# Nanobody mutations against a phosphate ABC transporter substrate-binding protein

The binder covers a surface of helix, strand and loop on a phosphate ABC transporter substrate-binding protein from Pseudomonadota. All structures and binding effects here come from a prediction model, not from laboratory tests.

Target: MNEPHISLPMYDWPELQCHTDQFHALLKASLGDRGFNASNRLERDRENFDIWQDKHLLMSQTCGLPFVKFLKEKVSLIGTPAYDIECGAGSYYSVIVVHKDASASSMDDLKGKKYAYNENTSQSGYYALQYTLSLMENAATHFGASCKSGSHRQSIQAVASGKADFAAIDAISWKHATRHEAESRHLRVIGKTPPTPGLPYITRPRSANECDTLHMAVIDAMMALNETTRDALLLTGFAKTNLIDYRVIEERMQCVQQEFGPMS

Starting nanobody: QVQLQESGGGLVQAGGSLRLSCAASGSVRYIYPAGWYRQAPGKQRELLASIKLDGGTDYADSVKDRFTISRDNAKNTVYLQINSLKPEDTAVYYCNSLIYTESDVYLFYWGQGTQVTVSS

Predicted complex (target, then binder):
Amino acid sequence: MNEPHISLPMYDWPELQCHTDQFHALLKASLGDRGFNASNRLERDRENFDIWQDKHLLMSQTCGLPFVKFLKEKVSLIGTPAYDIECGAGSYYSVIVVHKDASASSMDDLKGKKYAYNENTSQSGYYALQYTLSLMENAATHFGASCKSGSHRQSIQAVASGKADFAAIDAISWKHATRHEAESRHLRVIGKTPPTPGLPYITRPRSANECDTLHMAVIDAMMALNETTRDALLLTGFAKTNLIDYRVIEERMQCVQQEFGPMS
Amino acid sequence: QVQLQESGGGLVQAGGSLRLSCAASGSVRYIYPAGWYRQAPGKQRELLASIKLDGGTDYADSVKDRFTISRDNAKNTVYLQINSLKPEDTAVYYCNSLIYTESDVYLFYWGQGTQVTVSS
Repeated sequence: MNEPHISLPMYDWPELQCHTDQFHALLKASLGDRGFNASNRLERDRENFDIWQDKHLLMSQTCGLPFVKFLKEKVSLIGTPAYDIECGAGSYYSVIVVHKDASASSMDDLKGKKYAYNENTSQSGYYALQYTLSLMENAATHFGASCKSGSHRQSIQAVASGKADFAAIDAISWKHATRHEAESRHLRVIGKTPPTPGLPYITRPRSANECDTLHMAVIDAMMALNETTRDALLLTGFAKTNLIDYRVIEERMQCVQQEFGPMS
Repeated sequence: QVQLQESGGGLVQAGGSLRLSCAASGSVRYIYPAGWYRQAPGKQRELLASIKLDGGTDYADSVKDRFTISRDNAKNTVYLQINSLKPEDTAVYYCNSLIYTESDVYLFYWGQGTQVTVSS
């Protein structure tokens, strides 16, 4: 059995992989200094849910909705990275994007419009949008047709090409897209969703002391990153978060289900 | 809210010395120096010196033996002693520090910079 792998799948875009590799090397080194040995290879080939449920999981990053729905009793939290977006540290939101030539200027203008979403299980690309719509008058009449794109980047492409009229895009993914996805130049932002806690780093079940040690290992790795790599990954810090902080995601999901239900 | 401010720059003749300070203010529990940097006009920002959490230091070859980084945790202040200054050392000097806030968050901050000008 090989040493366990670190996995950093959430923002590992092709253009960023050299930077992710540098961060991985520093994470491995700082974990090793504290007695946590990791493979030389960053995990990029396994399915995320298989990684997250591995009983030997050393470190990965997950989304808020998978965490609250499937993982919260199976993993321990290490902490939540803070990103260079306009939000409280360790929190994030989605931007609502339309084609730059579209007439829509607010969420109210999207009535009956077709939206793209990355995955049904996505907080940022699906439930954040649904929750935002649920707060508006006549929420049921705002749902138009939809299409599943597979990723935030593909949702951007769908809006740019006219396959969809709008999408909710994770703000961190949107900032990466403005740097690395040419199609983003055809879009503009018309709104934001209410914030939630961001995408936590997780490990297999461990003691509080072990989780604190892993938290400090991440801090050391972030301190050792050069300025260019830290900026490229949009990393601005690391927040200590706990299970209770993530309940808002579950509560909003339940609100959406009450408003729109399994209707039909 | 949290601010980093450098001080101690100025005009100095070649061969001279300055002591730069980087002080954190606001809701700060601890300051952990990530590094001191400089940027000359038209050039990239350059890492000069860093302190690890355990107190270990590292220096760029261009400033080794002339610059010394230190910290005073009681004052939330990081220092850079810069000796035997050369005209090539003329730049804006920045500190980058990791701040542990009273909200239990570690965040990176940059100072505003302090100008060092070394005359020949």

Numbering is sequential along each chain, rather than by an antibody scheme. The target offers helical residues from M216 to R230, strand residues T236 to A239, and nearby A89 and K240. Below, A82, A89 and residues above 200 belong to the target, and all others to the binder. Each round mutates the template, the best design so far.

## Round 1: D104Y and Y106K

How do these two CDR3 mutations fare?

Prediction: A large loss. In the template, D104 only grazes A239 and K240, while Y106 rests against M216 and I219 and makes a backbone hydrogen bond with F238. The variant has no reliable pose, perhaps because charged lysine suits that nonpolar patch poorly.

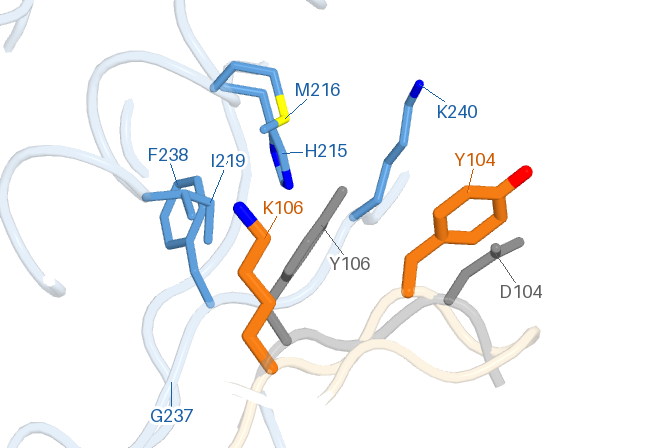
Y106K and D104Y, overlaid on the earlier pose near target M216, I219 and K240, with old side chains gray, new ones orange and target residues blue. These views use one predicted model apiece and draw its polar contacts as dashes; the discussion ignores those that don't recur across predictions.

## Round 2: I51L and L98Q

What follows from changing CDR2 and CDR3 together?

Prediction: The variant is far inferior by the score. I51 brushes M223 and L98 packs against it in the template, but the variant cannot be placed with confidence. Polar glutamine may be a poor partner for methionine.

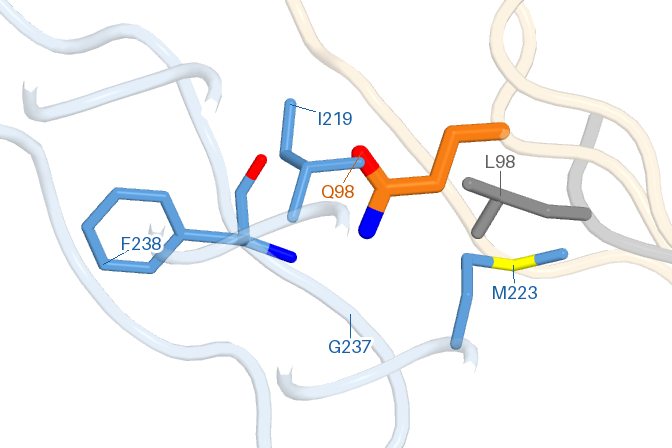
L98Q near target I219 and M223.

## Round 3: Y32M and F108A

What if two aromatic rings are replaced?

Prediction: Binding is expected to diminish sharply, and the pose is uncertain. Y32 in CDR1 normally contacts M223. F108 in CDR3 lies against M222, M223, R230 and T236, a space that alanine probably cannot fill.

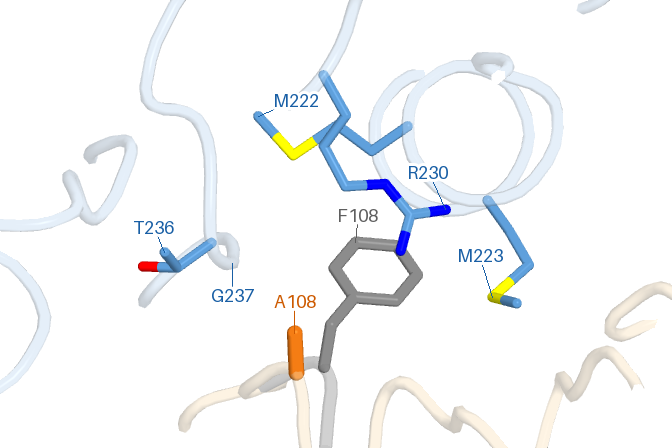
F108A near target M222, M223 and R230.

## Round 4: L107E and F108L

How does this neighbouring pair perform?

Prediction: A large loss, with no dependable pose. Glutamate brings charge where L107 meets the target's nonpolar A89, and leucine lacks the broad face of F108. Either could be responsible.

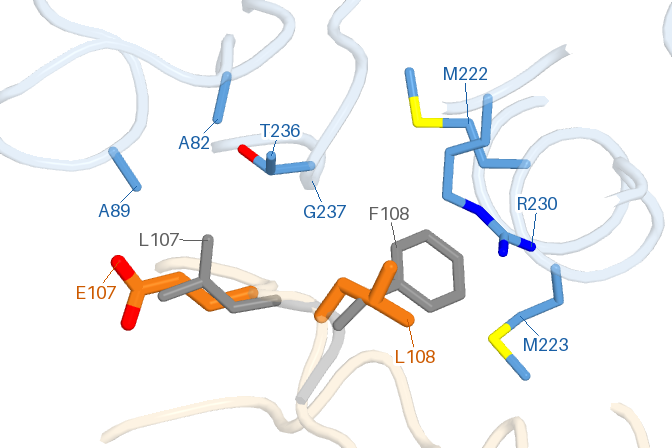
F108L and L107E near target A89, M223 and R230.

## Round 5: P33V and N96K

What do valine in CDR1 and lysine in CDR3 do?

Prediction: They are predicted to diminish binding greatly. The template's P33 skims M223, and N96 hydrogen-bonds to R230. Lysine might repel that arginine, though the variant's pose is too uncertain to tell.

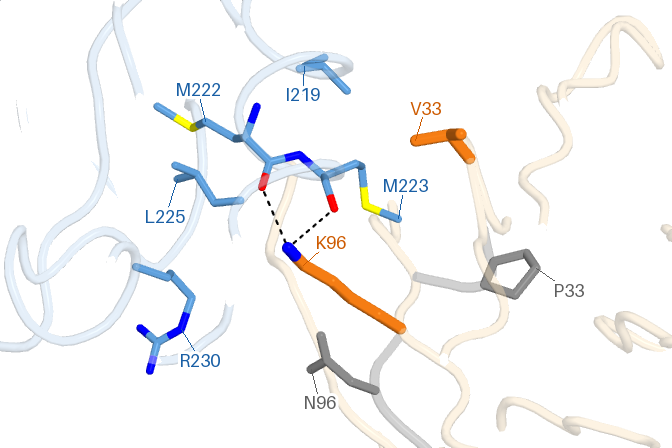
N96K and P33V near target M223 and R230.

## Round 6: Y32Q and L107F

What if CDR1 gives up a ring and CDR3 acquires one?

Prediction: The result is inferior by the score. No credible pose emerges. Glutamine may cover M223 less well than Y32, or phenylalanine may crowd the target's A89.

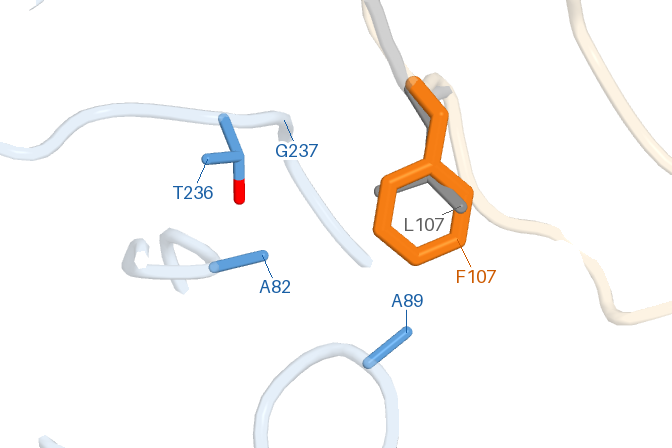
L107F near target A82, A89 and T236.

## Round 7: L107F and F108W

How do two larger side chains fare side by side?

Prediction: A large loss. The template's L107 contacts target A89, and F108 reaches both helix and strand, but the variant's placement is unresolved. Together, the new rings may be too bulky.

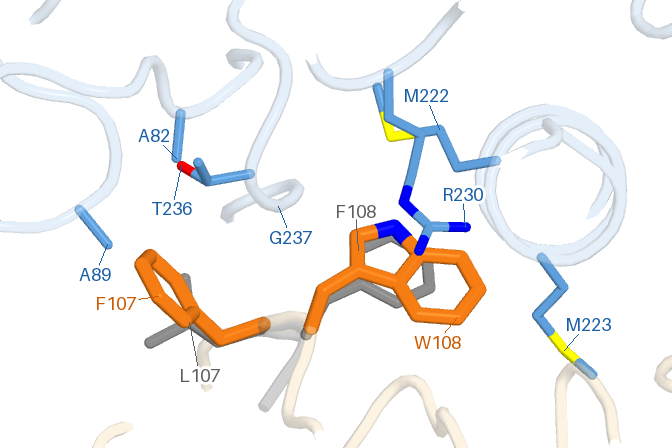
F108W and L107F near target A89, M223 and T236.

## Round 8: L98F and F108W

What happens when positions 98 and 108 both grow?

Prediction: A large gain, and this pair enters the template. Where L98 touches only M223, F98 also reaches I219 and M222. W108 keeps contact with M223 and R230 and the backbone bond to T236, while exchanging packing on M222 and T236 for a hydrogen bond to the M222 backbone. L107 picks up T236, and L53 leaves D220 and M223.

The larger rings plausibly cover the helix better, though neither is tested alone. Their result suggests that tryptophan by itself does not explain round 7.

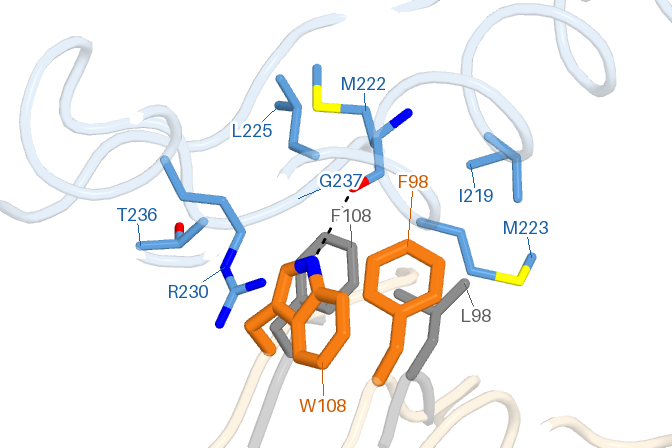
F108W and L98F near target I219, M222, M223 and R230.

## Round 9: Y32H and D104G

How do two smaller residues perform?

Prediction: The pair is expected to diminish binding. H32 contacts M223 as tyrosine does, but G104 lacks aspartate's light touch on A239 and K240. F98 also loses M222, and V105 loses target A89, hinting that flexible glycine loosens CDR3.

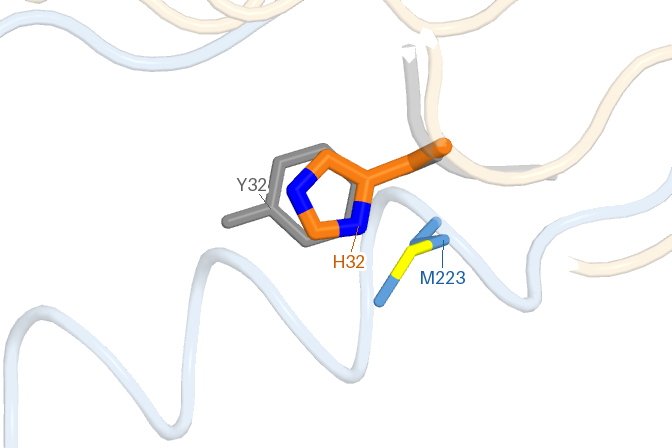
Y32H beside target M223.

## Round 10: V105I and Y106R

What comes of isoleucine and arginine in CDR3?

Prediction: By the score, this design is far inferior. The template's V105 sits against target A89 and A239, and Y106 against I219. The variant has no trustworthy pose; as in round 1, charge at 106 is a possible cause.

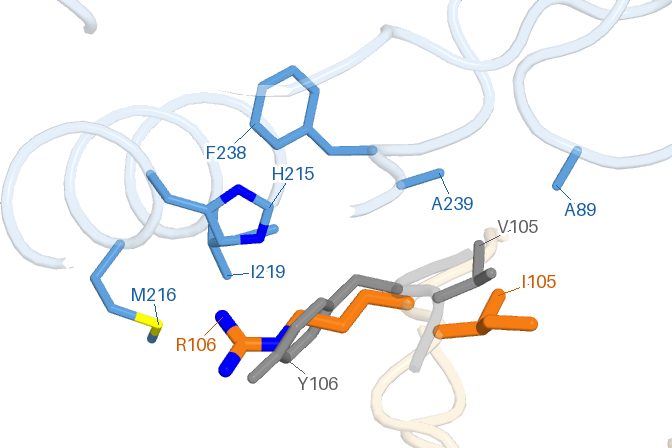
Y106R and V105I, overlaid on the earlier pose near target A89, I219 and A239.

## Round 11: Y106H and W108R

What if two CDR3 aromatics become more polar residues?

Prediction: A large loss, with the binding position left in doubt. Histidine offers I219 less nonpolar surface than Y106 does. Arginine may also be repelled by R230, against which W108 packs.

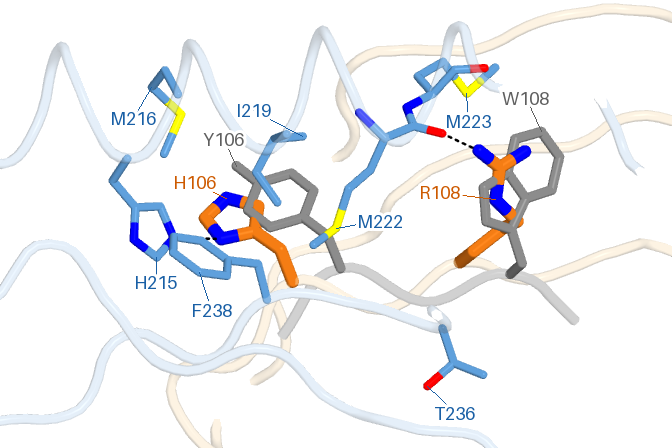
W108R and Y106H near target I219, M222 and M223.

## Round 12: V105P and Y106N

How do proline and asparagine fare in CDR3?

Prediction: Modelled binding falls steeply. P105 retains valine's contacts with target A89 and A239. N106, however, only brushes T236 and G237, losing tyrosine's I219 contact and backbone bond with F238. Y32 also loses M223, L107 loses T236, and W110 loses E227. A missing ring or a proline-distorted backbone could unsettle the pairing with the target strand.

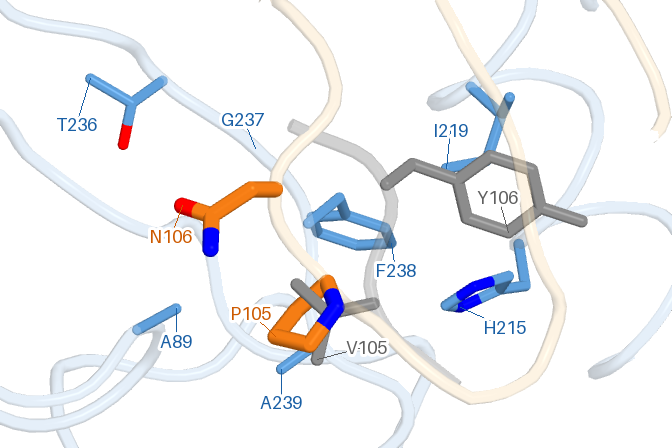
Y106N and V105P near target A89, I219 and F238.

## Round 13: Y32H and P33Y

What do these adjacent CDR1 mutations do?

Prediction: They are predicted to boost binding, and both join the template. Positions 32 and 33 contact M223 before and after, while Y37 loses E227 and L107 loses T236. The contacts do not explain the gain. Tyrosine may cover methionine better than proline, but its share is not isolated.

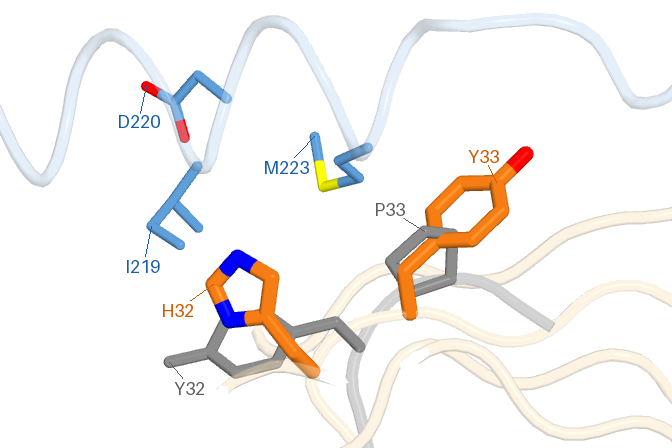
Y32H and P33Y near target I219, D220 and M223.

## Round 14: D58N and E102D

What follows from conservative swaps in CDR2 and CDR3?

Prediction: The score is essentially unchanged, so the template stays. Neither position has a lasting target contact before or after, which probably explains the tolerance.

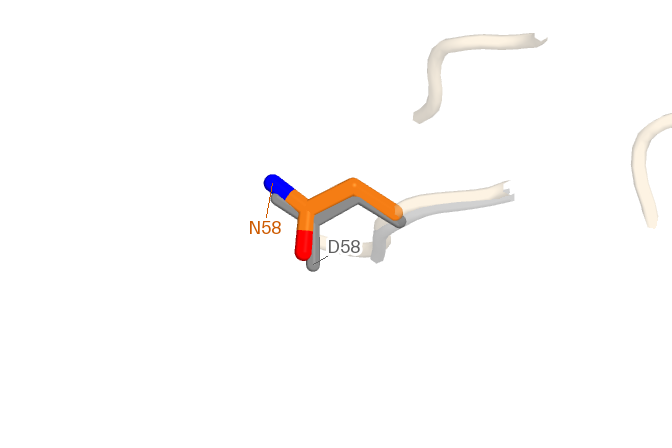
D58N, with no target residue close enough to draw.

## Round 15: K52W and L107H

How do new rings in CDR2 and CDR3 perform?

Prediction: A large loss. W52 packs against M223, which K52 only grazes. H107 trades leucine's contact with target A89 for packing and a hydrogen bond at T236. D104 gains a backbone bond with K240, and Y106 reaches M216. These additions leave the loss unexplained, although giving up target A89 may matter.

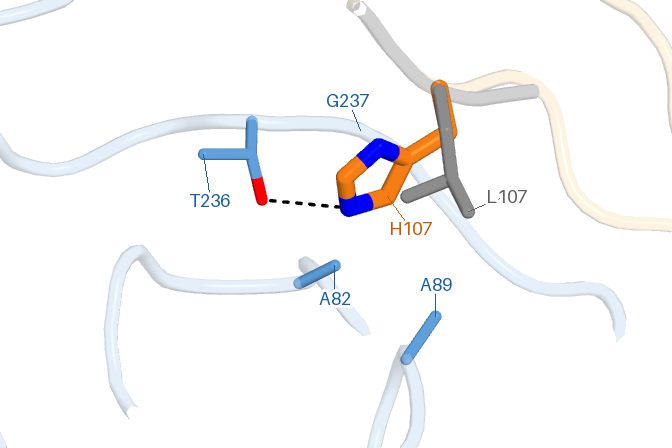
L107H near target A82, A89 and T236.

## Round 16: Y33N and N96L

What if position 33 becomes asparagine and 96 becomes leucine?

Prediction: The variant is far inferior by the score, although N33 still contacts M223 and D104 gains a backbone bond with K240. L96 merely brushes R230, its side chain unable to make asparagine's hydrogen bond. That lost bond or the missing ring at 33 may be the cause.

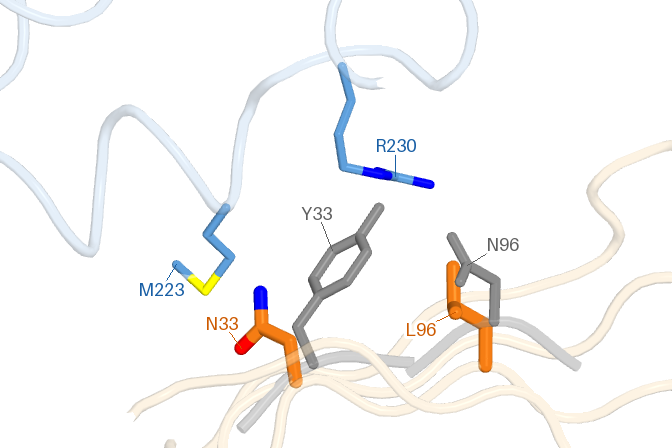
Y33N and N96L near target M223 and R230.

## Round 17: K52W and W108L

What if CDR2 gains a tryptophan while CDR3 gives one up?

Prediction: Binding is expected to diminish greatly, and no convincing pose appears. Leucine probably covers M223 and R230 less well than W108. K52W, at the edge of M223, is also suspect, since it features in round 15.

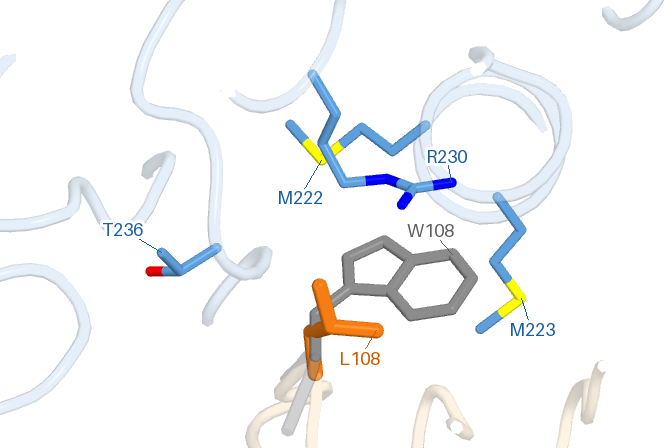
W108L near target M222, M223 and R230.

## The resulting design

The best design is the round 13 template, carrying Y32H, P33Y, L98F and F108W. It is far superior to the start by the score, and its interface is predicted with confidence.

Final nanobody: QVQLQESGGGLVQAGGSLRLSCAASGSVRYIHYAGWYRQAPGKQRELLASIKLDGGTDYADSVKDRFTISRDNAKNTVYLQINSLKPEDTAVYYCNSFIYTESDVYLWYWGQGTQVTVSS

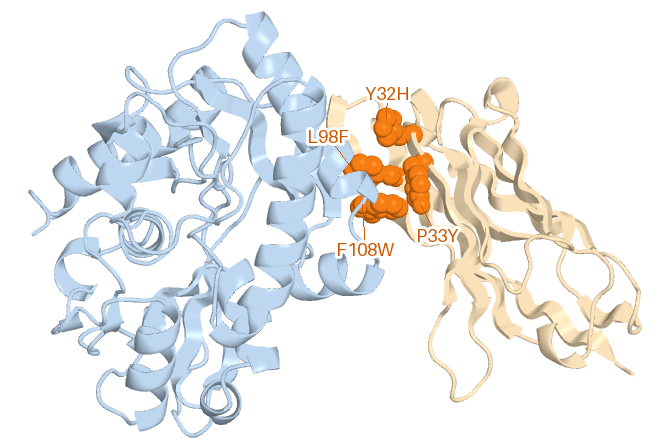
The final complex, with the target pale blue, the binder pale orange and side chains that differ from the start as orange spheres.

## What this target wants

The predictions favor aromatic side chains around target M223, supplied by the binder's H32, Y33, F98 and W108. F98 also covers M222, and W108 lies against R230.

Along the target strand, they favor backbone hydrogen bonds from Y106 to F238 and from W108 to T236, with the Y106 ring on I219. Aliphatic V105 and L107 suit target A89. At the polar end, the favored design keeps N96 hydrogen-bonded to R230, while framework R45 forms a salt bridge with E227 and W110 packs against it.

The predictions argue against charged or small polar residues at 106, nonaromatic residues at 108, rings or charge at 107, tryptophan at 52, and giving up N96 or D104. Because every mutation is tested with a partner, these position-by-position preferences remain inferences.